Our starting design is a nanobody that rests its long CDR3 loop against ribosomal protein L7Ae from Bacillota.

The target sequence: MQDRILALLGIAARAGKIVSGGFSAEEAVRSRKARLVIIAKDAKNNTIKKFTDKCSFYKIPVCFYGSKDTLGHAVGREDRACVAVTDRGLAESIERLFEDLGKGGCDGNENQ

The starting nanobody: QVQLQESGGGLVMTGGSLRLSCAVSGRTLSDFTMAWFRQAPGKEREFVSGMRANGDRTYSADSVKDRFTISRDKTKNTVYLQMNSLKPEDTAVYYCAATAAPIVLPTIIRQVLSYWGQGTQVTVSS

In silico complex, binder last:
């Protein structure tokens, strides 16, 4: 397993902790069942805007990762522009792995 | 109504430094993930550097991460981009941008930014 993020998504899907599909994922965000939303990098602009706006309103973390094909495959489905992780522990583990990919992240500086 | 205003651009020699400013009005800076993008002639806007709303994490594109530093001053509601060791390749219009979305590192893509400034020109000469 070379892609740890996609592997954890597969685990989450087998555990019943993934909601995917546009309407279902929106519902998971609105009901605050979603703990993390992952949007494919090749998602259409209206999909990106819709989920970004909803996640901002409901304060749910959002990541951009993979493609519609790779996200769909990871969760045992056809193309998926968006998946919601509904388990807090799995969401936190995925967030940590995603931050590790960003290695160059530095703590922000607030100045006078 | 949220507005972003960049300043601090100009002409600088290779190896020089500039500090760009982005004044945020209408809402507190702490509500936003802030980012700098740039656009060279004939190219798409590209991510330069970003800072999460709570200020705990920053990230910069590989091409600039040893040379550019994003920072902020909450009392002035302003974000900065300190640009050191400038190269001709850094010549571009630099844009400040913002989103209230809770973005997880390392991704900030142009499409998630809700507010944009008008841009400030940076020109690096040989």
């Amino acid at each position: 397993m070379q892609d740890r993020i996609l592997a954890l998504l597969g685990i989450a899907a087998r555990a019943g902790k993934i909601v995917s599909g546009g309407f279902s994922a929106e519902e998971a965000v609105r009901s605050r069942k979603a703990r993390l939303v992952i949007i494919a990098k090749d998602a259409k602009n209206n999909t990106i805007k819709k989920f970004t706006d909803k996640c901002s309103f409901y304060k749910i973390p959002v990541c951009f990762y993979g493609s519609k094909d790779t996200l769909g495959h990871a969760v045992g489905r056809e193309d998926r522009a968006c998946v919601a992780v509904t388990d807090r522990g799995l969401a936190e583990s995925i967030e940590r792995l995603f931050e590790d990919l960003g290695k160059g992240g530095c703590d922000g500086n607030e100045n006078q | 109504q949220v507005q972003l205003q960049e300043s601090g651009g100009g002409l600088v020699m290779t190896g020089g430094s500039l500090r760009l400013s982005c004044a945020v009005s209408g809402r507190t800076l702490s509500d936003f993930t802030m980012a700098w993008f740039r656009q060279a002639p004939g190219k798409e806007r590209e991510f330069v550097s970003g800072m999460r709303a709570n200020g705990d994490r920053t990230y910069s594109a590989d091409s600039v991460k040893d040379r550019f530093t994003i920072s902020r001053d909450k009392t002035k509601n302003t974000v900065y981009l300190q640009m050191n060791s400038l190269k001709p390749e850094d010549t571009a219009v630099y844009y400040c941008a913002a989103t209230a979305a809770p973005i997880v590192l390392p991704t900030i893509i142009r499409q998630v930014l809700s507010y944009w400034g008008q841009g400030t020109q940076v020109t690096v000469s040989s």

Numbering runs sequentially along each chain, without an antibody scheme. Every structure and outcome here is computed, and none is measured.

The binder's P102 and V104 form backbone hydrogen bonds with target V62, on a strand. Binder T107, I109 and V112 gather around target F64, while R57, in CDR2, makes a salt bridge with target E99. Each candidate is compared with the reference, the best design so far.

## Candidate 1

We begin with P106->S in CDR3, where the proline lies against target F98 and G102. The substitution is predicted to stabilize the complex greatly, and becomes the reference. Serine hydrogen-bonds to the backbone of F98, which probably helps, since proline has no donor to offer. Nearby, binder I103 gains contact with target V62 and F64.

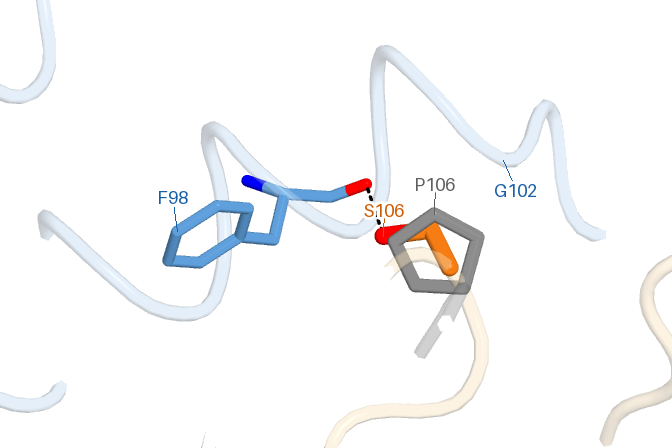
P106->S beside target F98 and G102, with the old side chain gray, the new one orange and target residues blue. In every panel, a dashed line is a polar contact in that particular model; the discussion ignores those that don't recur across predictions.

## Candidate 2

T107->S alters a threonine that touches target C63, F64 and F98 and hydrogen-bonds to the F64 backbone. A large destabilization is predicted. Serine keeps the same partners, so the contacts don't explain the loss. Perhaps threonine's methyl group fills space or steadies the loop.

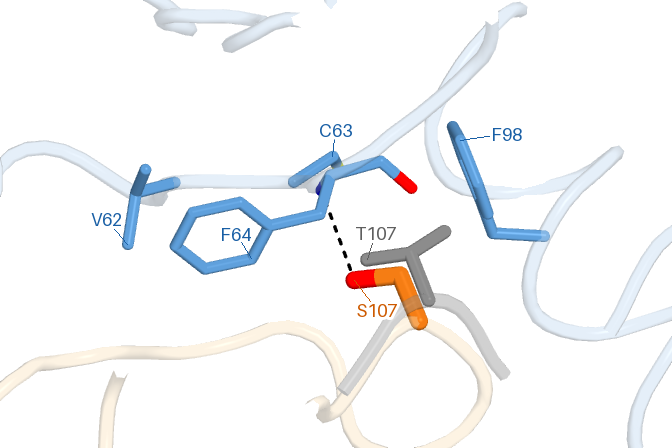
T107->S among target V62, C63, F64 and F98.

## Candidate 3

Next comes V104->I/S106->Y/Q111->M. The valine touches target C63 and F98, the serine bonds to the F98 backbone, and the glutamine meets target I48. Together they are predicted to destabilize the complex severely. Isoleucine adds target E95 and methionine adds target N45, while tyrosine trades the hydrogen bond for contact with target G102. That trade may matter, but we cannot apportion blame.

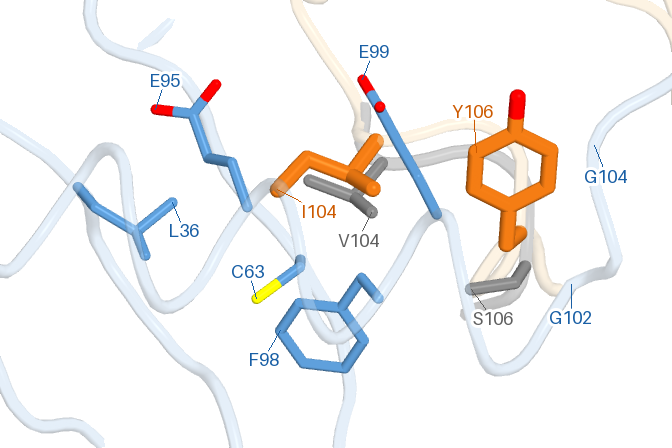
V104->I and S106->Y, with target C63, E95, F98 and G102.

## Candidate 4

S114->D changes a CDR3 residue with no lasting target contact. Predicted stability is essentially unchanged, so the reference stays. The aspartate forms a salt bridge with target K49 but also approaches target D53, and attraction and repulsion may cancel.

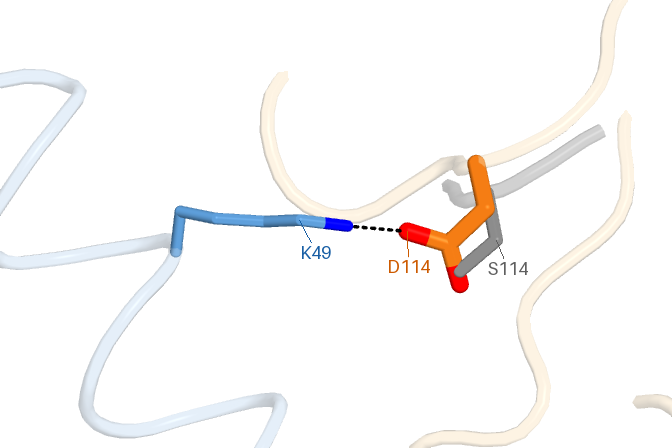
S114->D near target K49.

## Candidate 5

In A101->F, the original alanine makes a backbone hydrogen bond to target S56. This is predicted to be strongly destabilizing. The nanobody can no longer be placed reliably, so we have no new contacts to trust. The ring may be too large to sit beside the target helix.

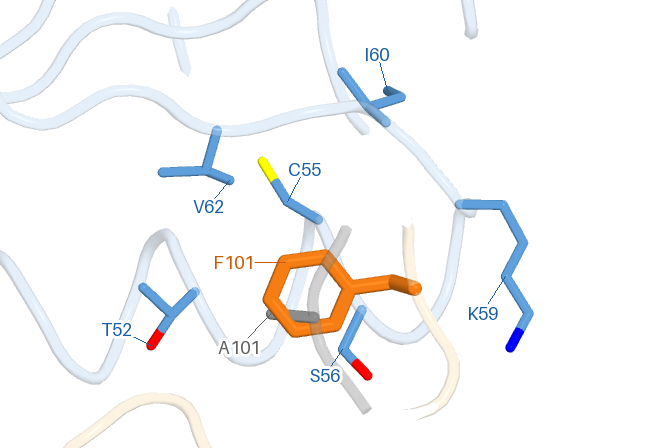
A101->F, with target T52, C55, S56 and V62.

## Candidate 6

Now take R52->G/S106->F/Q111->K. The arginine, in CDR2, grazes target E99, the serine bonds to target F98, and the glutamine touches target I48. The prediction is a much less stable complex, with an uncertain binding position. Phenylalanine lacks serine's hydroxyl, though any of the three substitutions could be responsible.

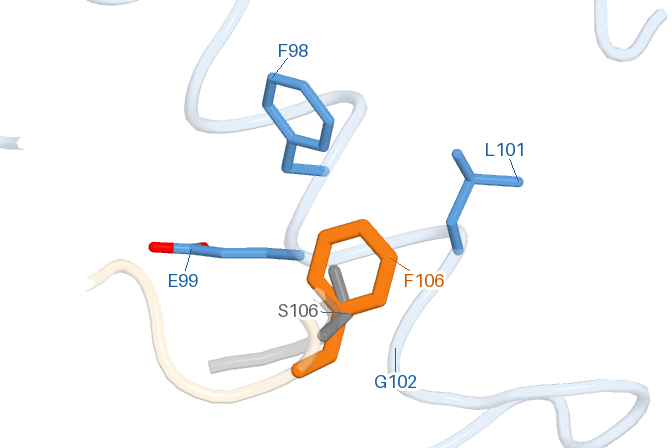
S106->F beside target F98, E99 and G102.

## Candidate 7

V112->A trims a side chain touching target T52 and F64. It is predicted to stabilize the complex, and joins S106 in the reference. Alanine keeps F64 and releases T52, while binder A101 now rests against target S56 without its hydrogen bond. The smaller residue may let the loop settle more comfortably.

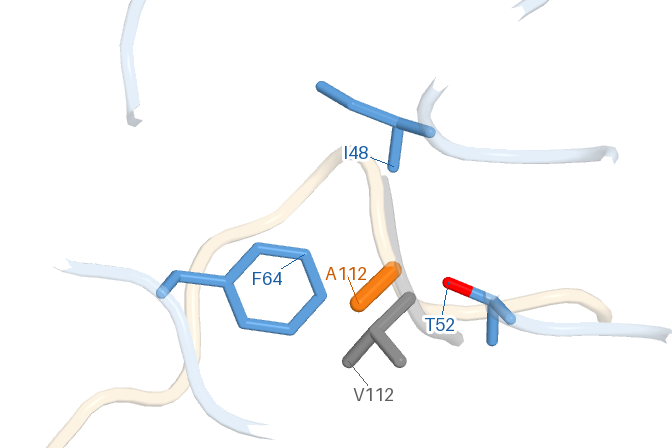
V112->A, with target I48, T52 and F64.

## Candidate 8

S106->G/I109->G/A112->V replaces the serine bonded to target F98 and two residues contacting target F64. Predicted stability falls sharply, and no dependable arrangement emerges. The glycines remove side chains and may loosen the loop, while valine reverses the previous gain. Their effects cannot be separated.

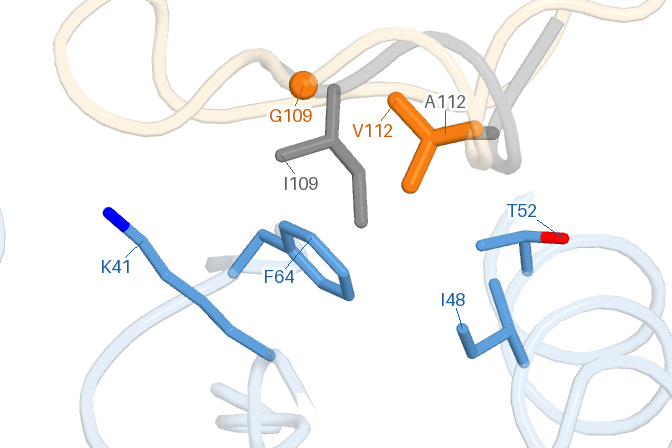
A112->V and I109->G around target I48, T52 and F64.

## Candidate 9

With A101->Y, we revisit an alanine now nestled against target T52 and S56. The complex is predicted to be greatly destabilized. Yet tyrosine also reaches target C55, V62 and F64, and makes a backbone hydrogen bond to S56, so more contact need not be better. As with phenylalanine, crowding is a plausible cause.

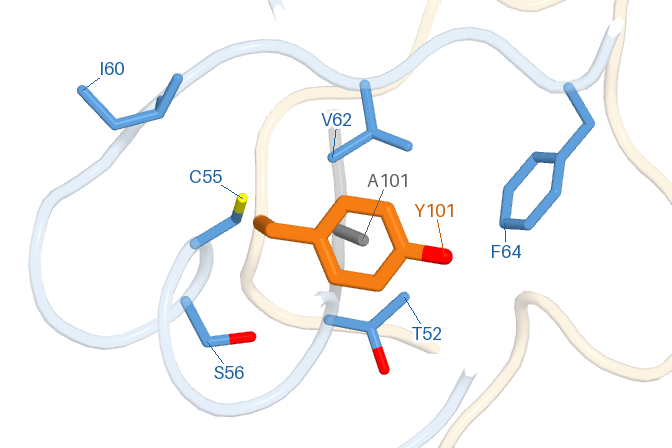
A101->Y among target T52, C55, S56, V62 and F64.

## Candidate 10

Y59->P takes us to CDR2, where the tyrosine leans on target G102. It is predicted to destabilize the complex heavily. Proline still touches G102, but the nanobody shifts. Losing the ring, or constraining the backbone, may disturb how it sits.

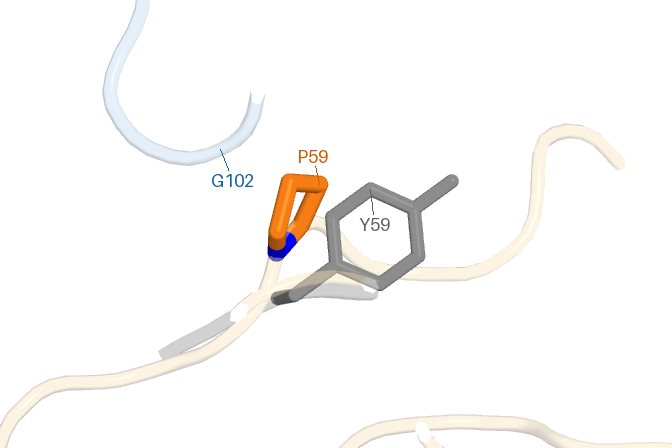
Y59->P near target G102, with the old binder laid onto the new pose.

## Candidate 11

Here S106->Y appears alone, replacing the serine bonded to the backbone of target F98. The predicted effect is a plain destabilization. Tyrosine spreads over target F98, E99 and G102 but loses the hydrogen bond, which the wider contact apparently cannot replace.

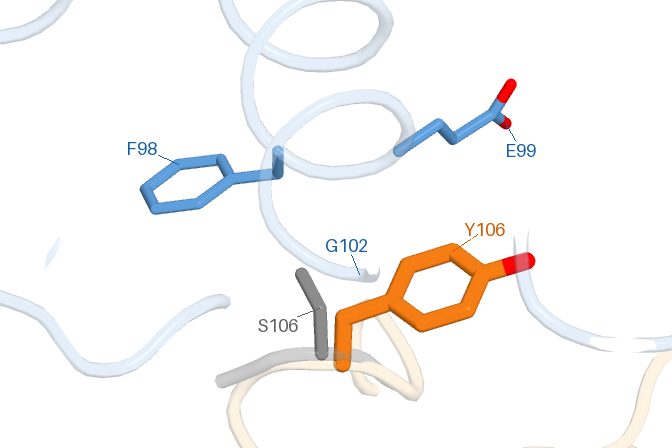
S106->Y against target F98, E99 and G102.

## Candidate 12

Consider T99->H/V104->M/T107->I. Binder T99 brushes target T52, while V104 and T107 bond to the backbone at target V62 and F64 and both touch target C63 and F98. A major loss of stability is predicted, and the binding geometry is unresolved. Larger residues might crowd the strand, and isoleucine lacks a hydroxyl, but no single cause is isolated.

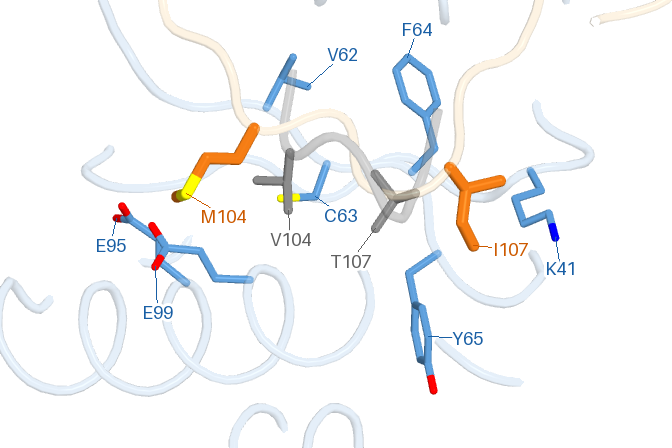
V104->M and T107->I along target V62, C63 and F64.

## Candidate 13

S106->D puts a charge where serine bonds to target F98. This is predicted to destabilize the complex substantially. Aspartate touches F98 without the hydrogen bond, probably because its charged side chain cannot donate to a backbone carbonyl.

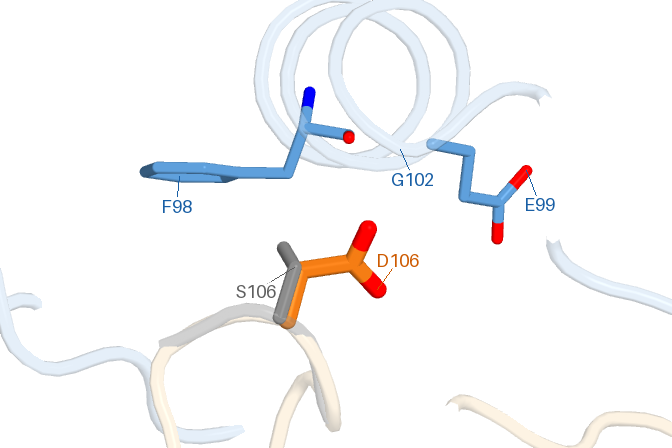
S106->D, with target F98, E99 and G102.

## Candidate 14

In Y59->F/A100->G/A112->N, the tyrosine touches target G102, A100 makes a backbone hydrogen bond to target S56, and A112 meets target F64. The set is predicted to be highly destabilizing. Phenylalanine and asparagine keep those partners, but glycine bonds to target K59 instead, the nanobody moves, and binder I103 loses F64. A polar residue may suit F64 poorly, though that is not tested alone.

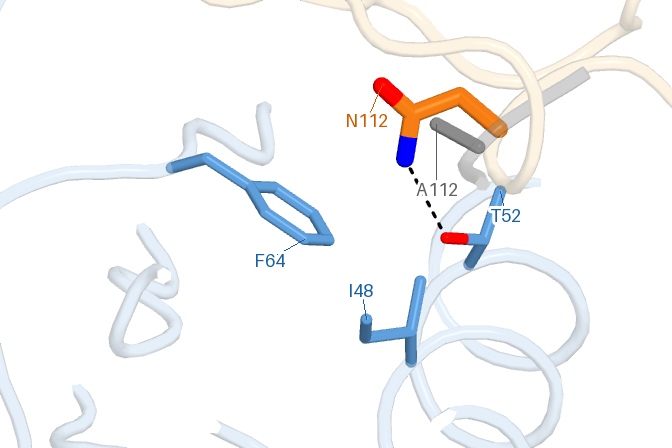
A112->N, with target I48, T52 and F64.

## Candidate 15

I103->E/Q111->M/A112->S changes two residues touching target F64 and the glutamine beside target I48. The complex is predicted to become far less stable, and its arrangement is in doubt. Charge and polarity beside an aromatic ring could be costly, but again the substitutions are confounded.

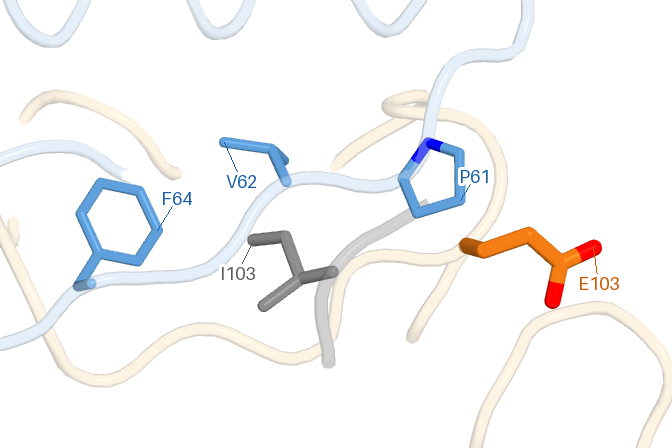
I103->E near target P61, V62 and F64, with the variant laid onto the earlier design's pose.

## Candidate 16

N54->G/T99->V/S114->D involves peripheral residues: N54 in CDR2 skims target E110, T99 skims target T52, and S114 has no regular partner. The combination is predicted to stabilize the complex, and all three are kept. Glycine has no steady contact, valine still grazes T52, and aspartate pairs with target K49, near target D53. The nanobody shifts, so that binder R52 and R57 form salt bridges with target E95, while binder Q111 leaves target I48. Those bridges may explain the gain. S114->D was neutral alone on an earlier reference, and no one substitution can take the credit.

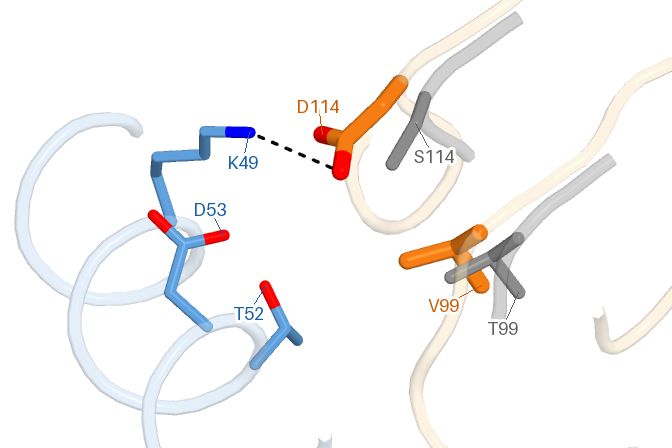
S114->D and T99->V, with target K49, T52 and D53.

## What this target wants

The best design is candidate 16, carrying N54->G/T99->V/P106->S/V112->A/S114->D. Its complex is predicted to be far more stable than the starting one, with a confidently modelled interface.

Its sequence: QVQLQESGGGLVMTGGSLRLSCAVSGRTLSDFTMAWFRQAPGKEREFVSGMRAGGDRTYSADSVKDRFTISRDKTKNTVYLQMNSLKPEDTAVYYCAAVAAPIVLSTIIRQALDYWGQGTQVTVSS

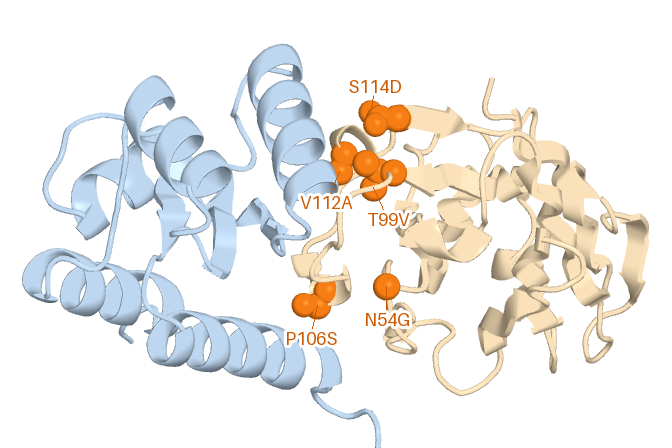
The whole final complex, target pale blue and binder pale orange, with side chains that differ from the start as orange spheres.

The predictions favor a CDR3 that follows the target strand, with binder P102 and V104 bonded to the backbone of target V62, and nonpolar I103, I109 and A112 around target F64. They favor serine at binder position 106, bonded to the backbone of target F98, threonine over serine at 107, and small alanines at 101 and 112. In CDR2, the best model keeps Y59 against target G102 and turns R52 and R57 toward the acidic helix bearing target E95 and E99.

They disfavor aromatic rings at binder position 101, proline at 59, and proline, tyrosine or aspartate at 106. Glycines and polar residues around target F64 also fare badly, though only tested in combinations. Above all, the predictions favor close fit and well-placed hydrogen bonds over added bulk.